# Side-chain choices for a nanobody against putative pterin-4-alpha-carbinolamine dehydratase

Target sequence: MTGLNNEKCEACRRDSPSVTEAEVAELKPQIPDWGLTDENGIPKLNRVFKFKDFQLAMDFTNRLGELAEEQGHHPRLITEWGRVQVTWWTHKIRNLHRNDFVMAAKSDQIFENIPQE

Starting nanobody sequence: EVQLVESGGGLVQPGGSLRLSCAASGRIFSVYGMAWYRQAPGKGRELVAGIVIVGLTGYADSVKGRFTISRDNAKNTLYLQMNSLRPEDTAVYYCVAGNITIDFGGEVTVGDEAYWGQGTLVTVSS

In silico complex, binder last:
Amino acid sequence: MTGLNNEKCEACRRDSPSVTEAEVAELKPQIPDWGLTDENGIPKLNRVFKFKDFQLAMDFTNRLGELAEEQGHHPRLITEWGRVQVTWWTHKIRNLHRNDFVMAAKSDQIFENIPQE
Amino acid sequence: EVQLVESGGGLVQPGGSLRLSCAASGRIFSVYGMAWYRQAPGKGRELVAGIVIVGLTGYADSVKGRFTISRDNAKNTLYLQMNSLRPEDTAVYYCVAGNITIDFGGEVTVGDEAYWGQGTLVTVSS
Repeated sequence: MTGLNNEKCEACRRDSPSVTEAEVAELKPQIPDWGLTDENGIPKLNRVFKFKDFQLAMDFTNRLGELAEEQGHHPRLITEWGRVQVTWWTHKIRNLHRNDFVMAAKSDQIFENIPQE
Repeated sequence: EVQLVESGGGLVQPGGSLRLSCAASGRIFSVYGMAWYRQAPGKGRELVAGIVIVGLTGYADSVKGRFTISRDNAKNTLYLQMNSLRPEDTAVYYCVAGNITIDFGGEVTVGDEAYWGQGTLVTVSS
């Protein structure tokens, strides 16, 4: 169990610092299946989760929605038959915050708890 | 107006080094990730290296340990330091700007509608 997946999201202000390159290097080993995408100047964490069918993809999506509401931090979710693309970034700072890594780790934990057989 | 201008190509002996530069115009450097591609004679374009704005990098297996991508935000310039050059590194090298994804395993992909420079020729020959 990684430390990030047990961490709670912190309050974030418009002047909160974004993650640095050193922080990304430190945190990425805890979310090894994720990646960084620059979308029109905004860095975002992305992962595609794969499932056997649409129902499991919807179950995952709904569990992520519940987590997002609980933590007060919300992703972009694209749900298709057999896959969910999850994207985390912090809108308020138009960048990555530690919260995004926390939520990525929690997303991984939810995925691990969904039966695939 | 997006413009990417490569420089630094040339003829070099095997084992030598070159540093390529790419000057970016406008706000390209603050908006996009950057990458280097190359195209050898008779081959398609292939990724060499990529870098996202925060500084995470990725490399093709064929150049790992020999090539280093970097960016200088103050000069709006992307670099490729190429060491231990081999004849198979001979190619036209292209600077690319766009929506770059680098996964944490180091794989680099470039999104649709990327901007490309004109290219600079690197020849590695005895």

The site on this putative dehydratase centres on a strand running from G35 to E39, followed by a turn at N40 and G41 that leads to P43. A helix carrying E21, V24 and K28 and a loop from P32 to W34 lie nearby. The starting nanobody pairs its CDR3 backbone with the strand and rests CDR2 against target L36 and D38.

Both chains are numbered sequentially, without an antibody numbering scheme. All structures and binding outcomes here are computational estimates, and none has been measured.

## L56->Y

Q: Binder L56 in CDR2 rests against target L36. How does tyrosine fare in its place?

A: L56->Y is expected to give a weaker binder. The tyrosine keeps the L36 contact and also reaches target K28, packing against it and forming a hydrogen bond. These added contacts do not explain the loss. The starting design remains the current lead.

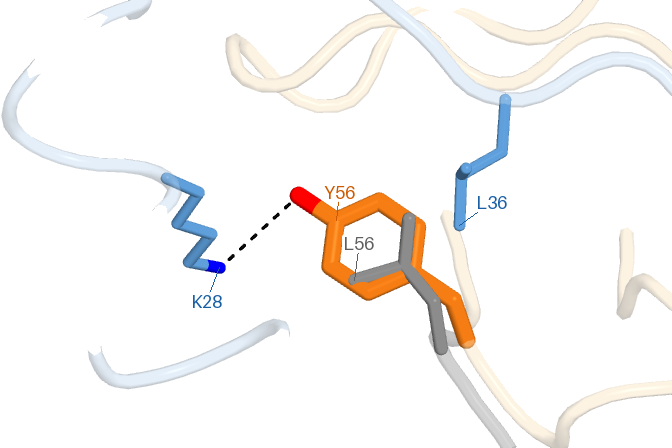
L56->Y beside target K28 and L36, with the old side chain in gray, the new one in orange and target residues in blue. The close-ups each come from a single predicted structure, whose polar contacts are dashed; the text follows the consensus of the predictions, so the two can differ.

## G55->H

Q: What happens when the CDR2 glycine at 55 becomes histidine?

A: G55->H comes out far behind in the prediction. The glycine only grazes target E21, and the histidine candidate cannot be placed reliably. The loop may need the small size or backbone freedom of glycine.

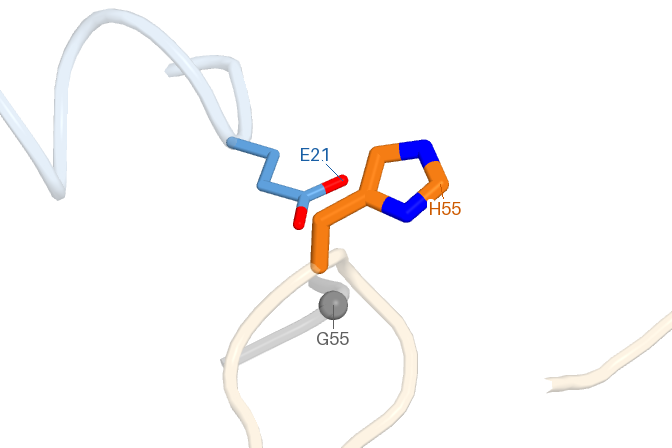
G55->H near target E21, with the candidate laid onto the earlier design's pose.

## V54->K

Q: How does a long, charged lysine compare with valine at CDR2 position 54?

A: V54->K comes out about level in the prediction. Valine lightly brushes target T20, E21 and L36. Lysine instead lies against target P43 and hydrogen-bonds to S18, N95 and the backbone of V19. The cost of desolvating and ordering it may cancel those gains. The current lead keeps valine.

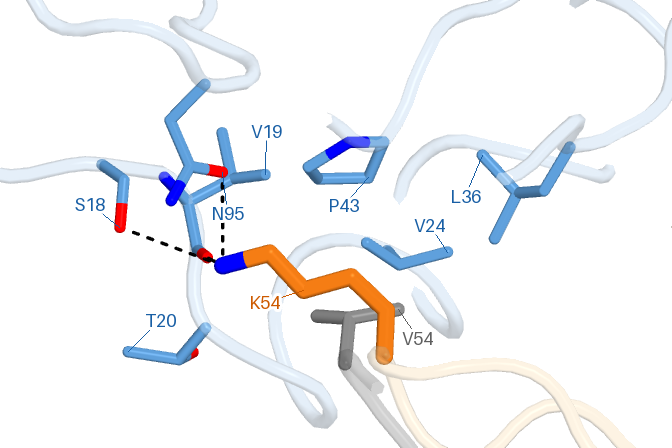
V54->K among target S18, V19, T20, V24, L36, P43 and N95.

## L56->V

Q: What follows from shortening binder L56 to valine?

A: The L56->V candidate is expected to be a much weaker binder. Leucine reaches target L36, whereas valine yields no dependable binding pose. Both are hydrophobic, so the shorter reach or beta-branching of valine is a plausible cause.

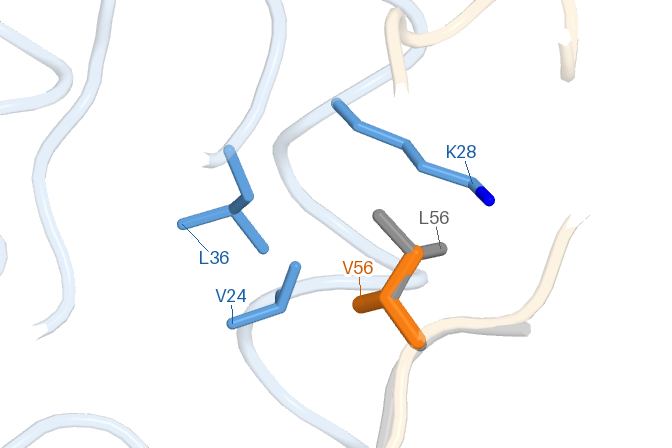
L56->V beside target V24, K28 and L36.

## V52->K

Q: Binder V52 in CDR2 sits next to the acidic target D38. What does lysine do there?

A: V52->K falls far behind in the prediction. Valine nestles against both target L36 and D38, while the lysine candidate has no trustworthy pose. A long, charged side chain probably fits poorly against L36, even with an opposite charge nearby.

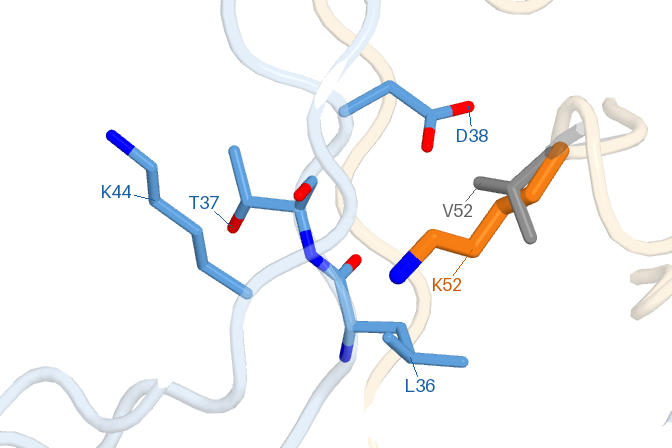
V52->K laid onto the earlier design's pose, with target L36, T37, D38 and K44.

## F104->D

Q: How does the design respond to aspartate in place of the CDR3 phenylalanine at 104?

A: F104->D is predicted to bind much more weakly. Phenylalanine touches target K28, I31, P32, W34, G35, L36 and L45, and its backbone hydrogen-bonds to that of W34. With aspartate, the nanobody's placement is uncertain. A charge is likely costly in this largely nonpolar patch.

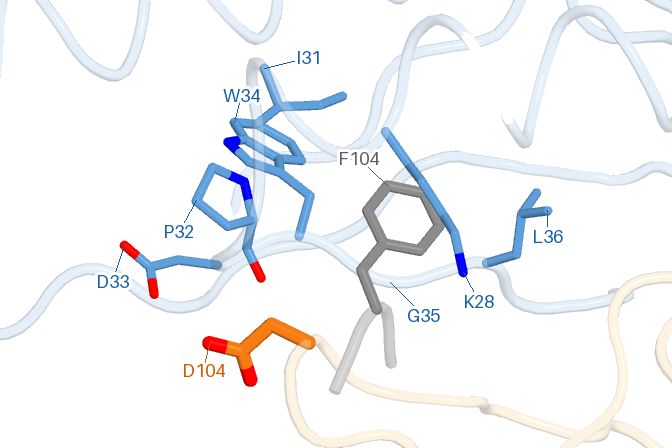
F104->D laid onto the earlier design's pose, with target K28 and I31 through L36.

## I100->W

Q: What is the effect of tryptophan at CDR3 position 100?

A: I100->W comes out far behind in the prediction. Isoleucine pairs with target D38 backbone to backbone, and no reliable pose emerges with tryptophan. That contact alone does not explain the result, though the large ring may disturb the shape of CDR3.

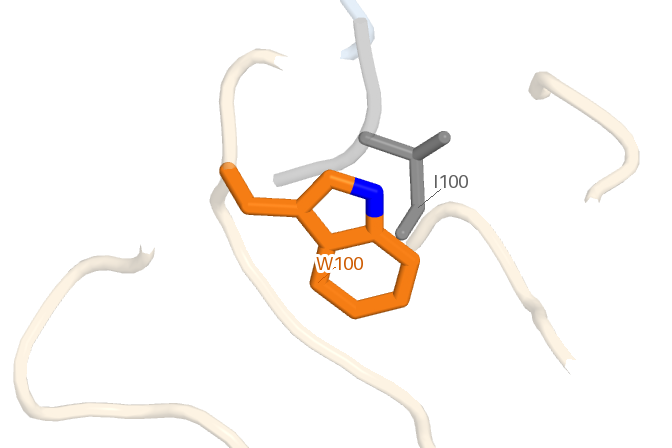
I100->W laid onto the earlier design's pose, with no target residue close enough to draw.

## F104->G

Q: What happens when glycine replaces binder F104?

A: F104->G is expected to give a stronger binder, and this candidate becomes the current lead. Glycine gives up the ring's packing and the backbone bond to target W34, merely skimming P32 through G35. Binder V31 also loses touch with target N40.

Elsewhere, binder V54 gains packing against target P43, framework R71 forms a salt bridge with target E21, and binder N99 hydrogen-bonds to target N40. A smaller, more flexible residue may let the nanobody settle differently across the site, so a side chain with many contacts can still be worth replacing.

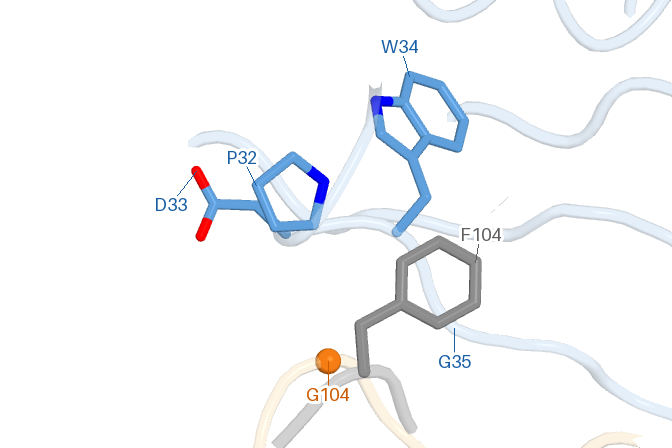
F104->G near target P32, D33, W34 and G35, with the old binder laid onto the new pose.

## N99->K

Q: With G104 carried forward, how does lysine compare with asparagine at CDR3 position 99?

A: N99->K lands far behind the current lead in the prediction. Asparagine lies against target D38 and E39 and hydrogen-bonds to both the backbone and side chain of N40. Lysine only rests on T37. Its positive charge apparently cannot make up for the compact amide's fit at this turn.

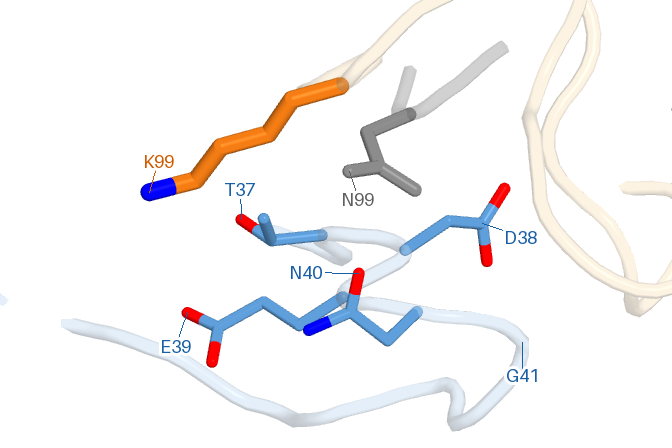
N99->K beside target T37, D38, E39, N40 and G41.

## V54->S

Q: What does a small, polar serine do at binder position 54?

A: The V54->S candidate is expected to be a far weaker binder. In the current lead, valine sits against target V24, L36 and P43, while serine leaves the pose unresolved. Serine probably offers this patch too little hydrocarbon, which valine and the stem of lysine can both supply.

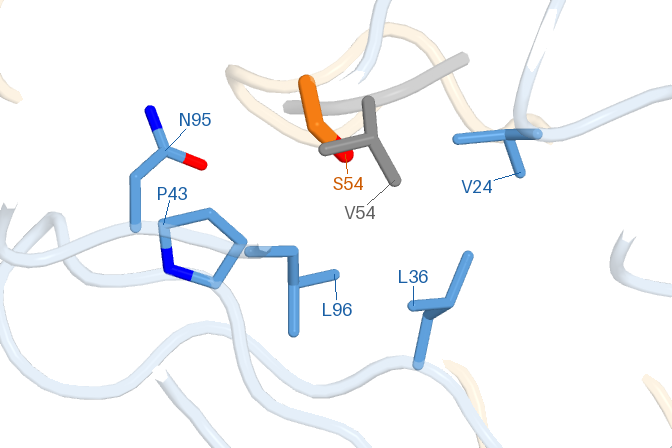
V54->S among target V24, L36, P43, N95 and L96.

## V52->N

Q: How does asparagine fare in place of binder V52?

A: V52->N comes out far behind in the prediction. Asparagine still touches target L36 and trades packing on D38 for a hydrogen bond, while binder V54 loses its L36 contact. Together with the lysine result at 52, this suggests that a compact nonpolar residue here helps seat CDR2.

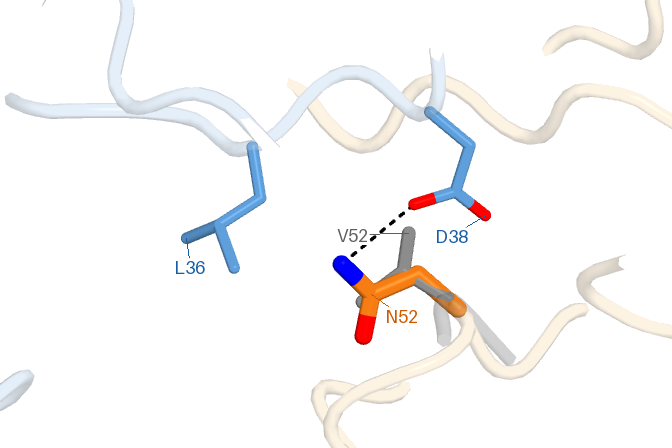
V52->N beside target L36 and D38.

## I53->R

Q: Binder I53 in CDR2 also adjoins target D38. What follows from substituting arginine?

A: I53->R is expected to weaken binding. Arginine keeps the backbone hydrogen bond and packing with D38, but exchanges packing on target G41 and P43 for a hydrogen bond to the G41 backbone. Binder N99 gains packing on target N40, and the salt bridge from binder R71 to target E21 disappears. The losses seem to outweigh the gains.

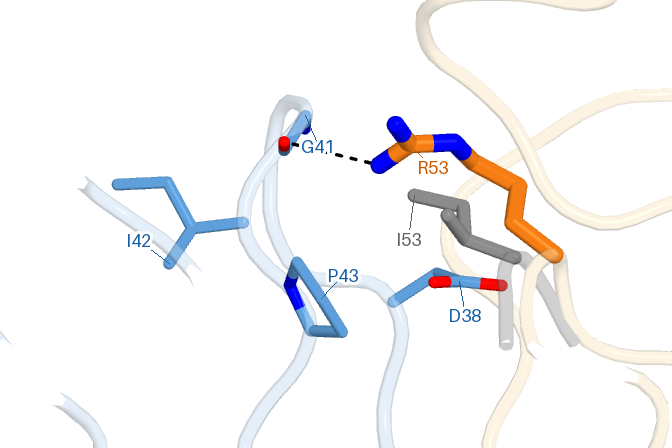
I53->R beside target D38, G41, I42 and P43.

## I100->L

Q: What happens when binder I100 becomes its isomer, leucine?

A: I100->L leaves predicted binding about unchanged. Both residues make the same backbone hydrogen bond with target D38, so the exact branching appears to matter little. The current lead retains isoleucine.

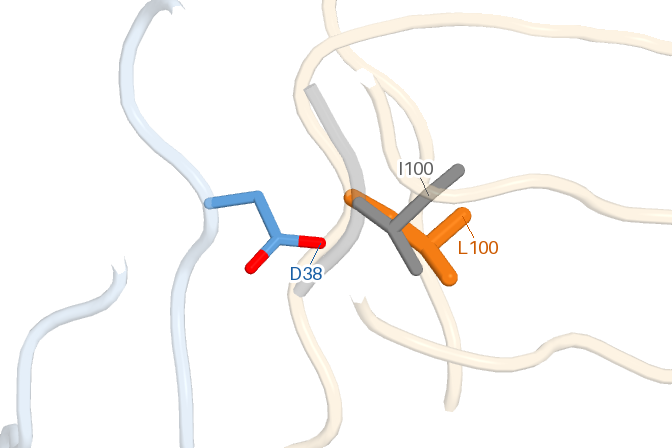
I100->L beside target D38.

## V54->F

Q: How does phenylalanine compare with valine at binder position 54?

A: V54->F comes out behind in the prediction. The ring keeps target V24 and P43 and reaches V19, T20 and L96, but leaves L36. Binder I53 loses target G41, binder L56 loses target K28, and the salt bridge from binder R71 breaks. The extra bulk may push its neighbours out of position.

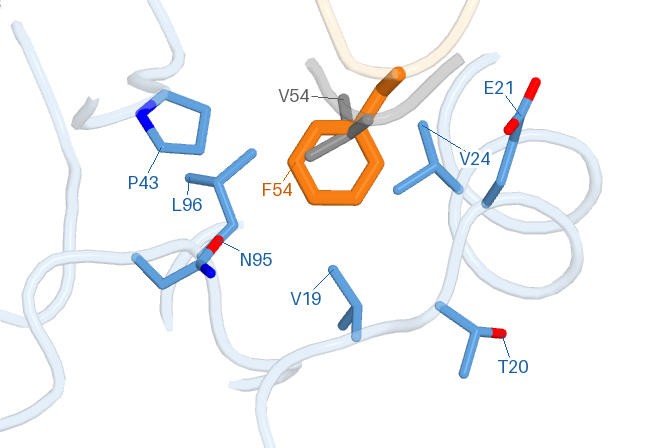
V54->F among target V19, T20, E21, V24, P43, N95 and L96.

## G33->H

Q: What is the effect of histidine at CDR1 position 33?

A: G33->H is expected to give a much weaker binder. Glycine makes only glancing contact with target D38, and the histidine candidate has no convincing pose. There may be too little room here for a ring.

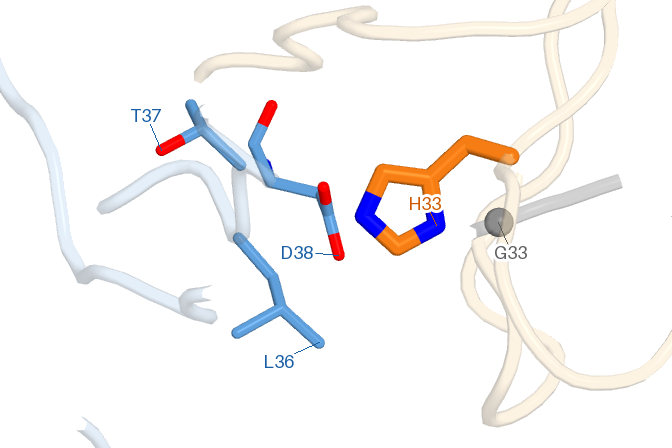
G33->H near target L36, T37 and D38.

## I100->K

Q: How does lysine fare at binder position 100?

A: I100->K trails the current lead in the prediction. The backbone bond to target D38 persists, so the contacts give no explanation. The substitutions at this position together suggest a preference for a medium-sized aliphatic side chain, perhaps to support the loop.

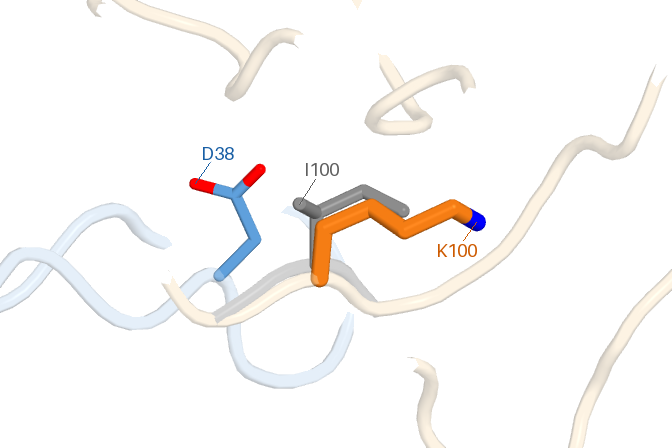
I100->K beside target D38.

## L56->Y alongside G104

Q: What does tyrosine at binder position 56 do in the current lead?

A: L56->Y now comes out ahead in the prediction and is kept. Leucine touches target K28 and L36, and tyrosine holds both while extending to V24. In the F104 design, tyrosine hydrogen-bonds to K28 without packing on V24. The two backgrounds differ only at 104, so glycine there may seat the nanobody where the ring better covers the helix.

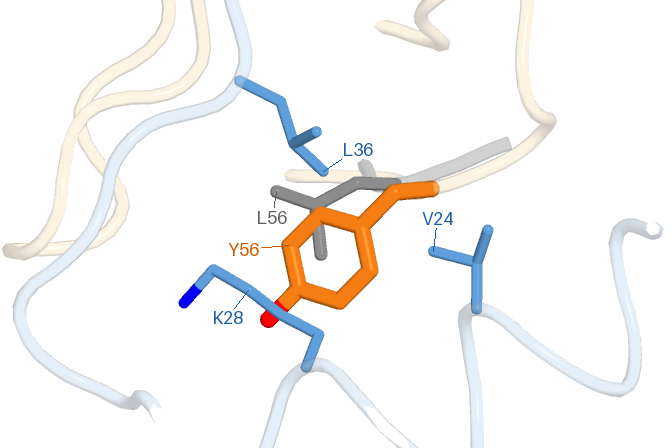
L56->Y beside target V24, K28 and L36.

## The resulting design

The best design combines F104->G and L56->Y. It is expected to be a far stronger binder than the start, and its interface is predicted with moderate confidence.

Final nanobody sequence: EVQLVESGGGLVQPGGSLRLSCAASGRIFSVYGMAWYRQAPGKGRELVAGIVIVGYTGYADSVKGRFTISRDNAKNTLYLQMNSLRPEDTAVYYCVAGNITIDGGGEVTVGDEAYWGQGTLVTVSS

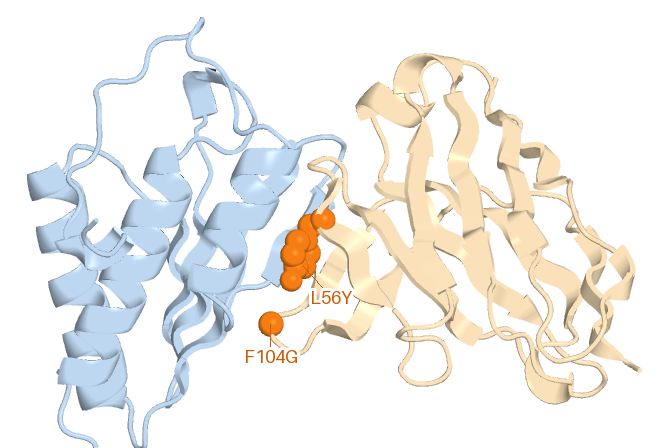
The whole final complex, with the target in pale blue, the binder in pale orange and the side chains that differ from the start as orange spheres.

## What this target wants from a binder

The predictions favor a CDR3 that pairs with the target strand, binder I100 and I102 bonding through their backbones to target D38 and L36, and binder T101 resting on target T37. They prefer isoleucine or leucine at 100, asparagine at 99 to meet target N40, and glycine at 104.

In CDR2, they favor nonpolar packing around target V24, L36 and P43, with valine at 52 and 54 and isoleucine at 53. Tyrosine is preferred at 56 when G104 is present. Framework R71 adds a salt bridge to target E21.

The predictions argue against histidine at binder glycines 33 and 55, polar or charged residues at 52, arginine at 53, serine or phenylalanine at 54, and valine at 56. In CDR3, they disfavor lysine at 99 or 100, tryptophan at 100 and aspartate at 104. Although the site carries acidic residues, none of the added positive charges improves predicted binding.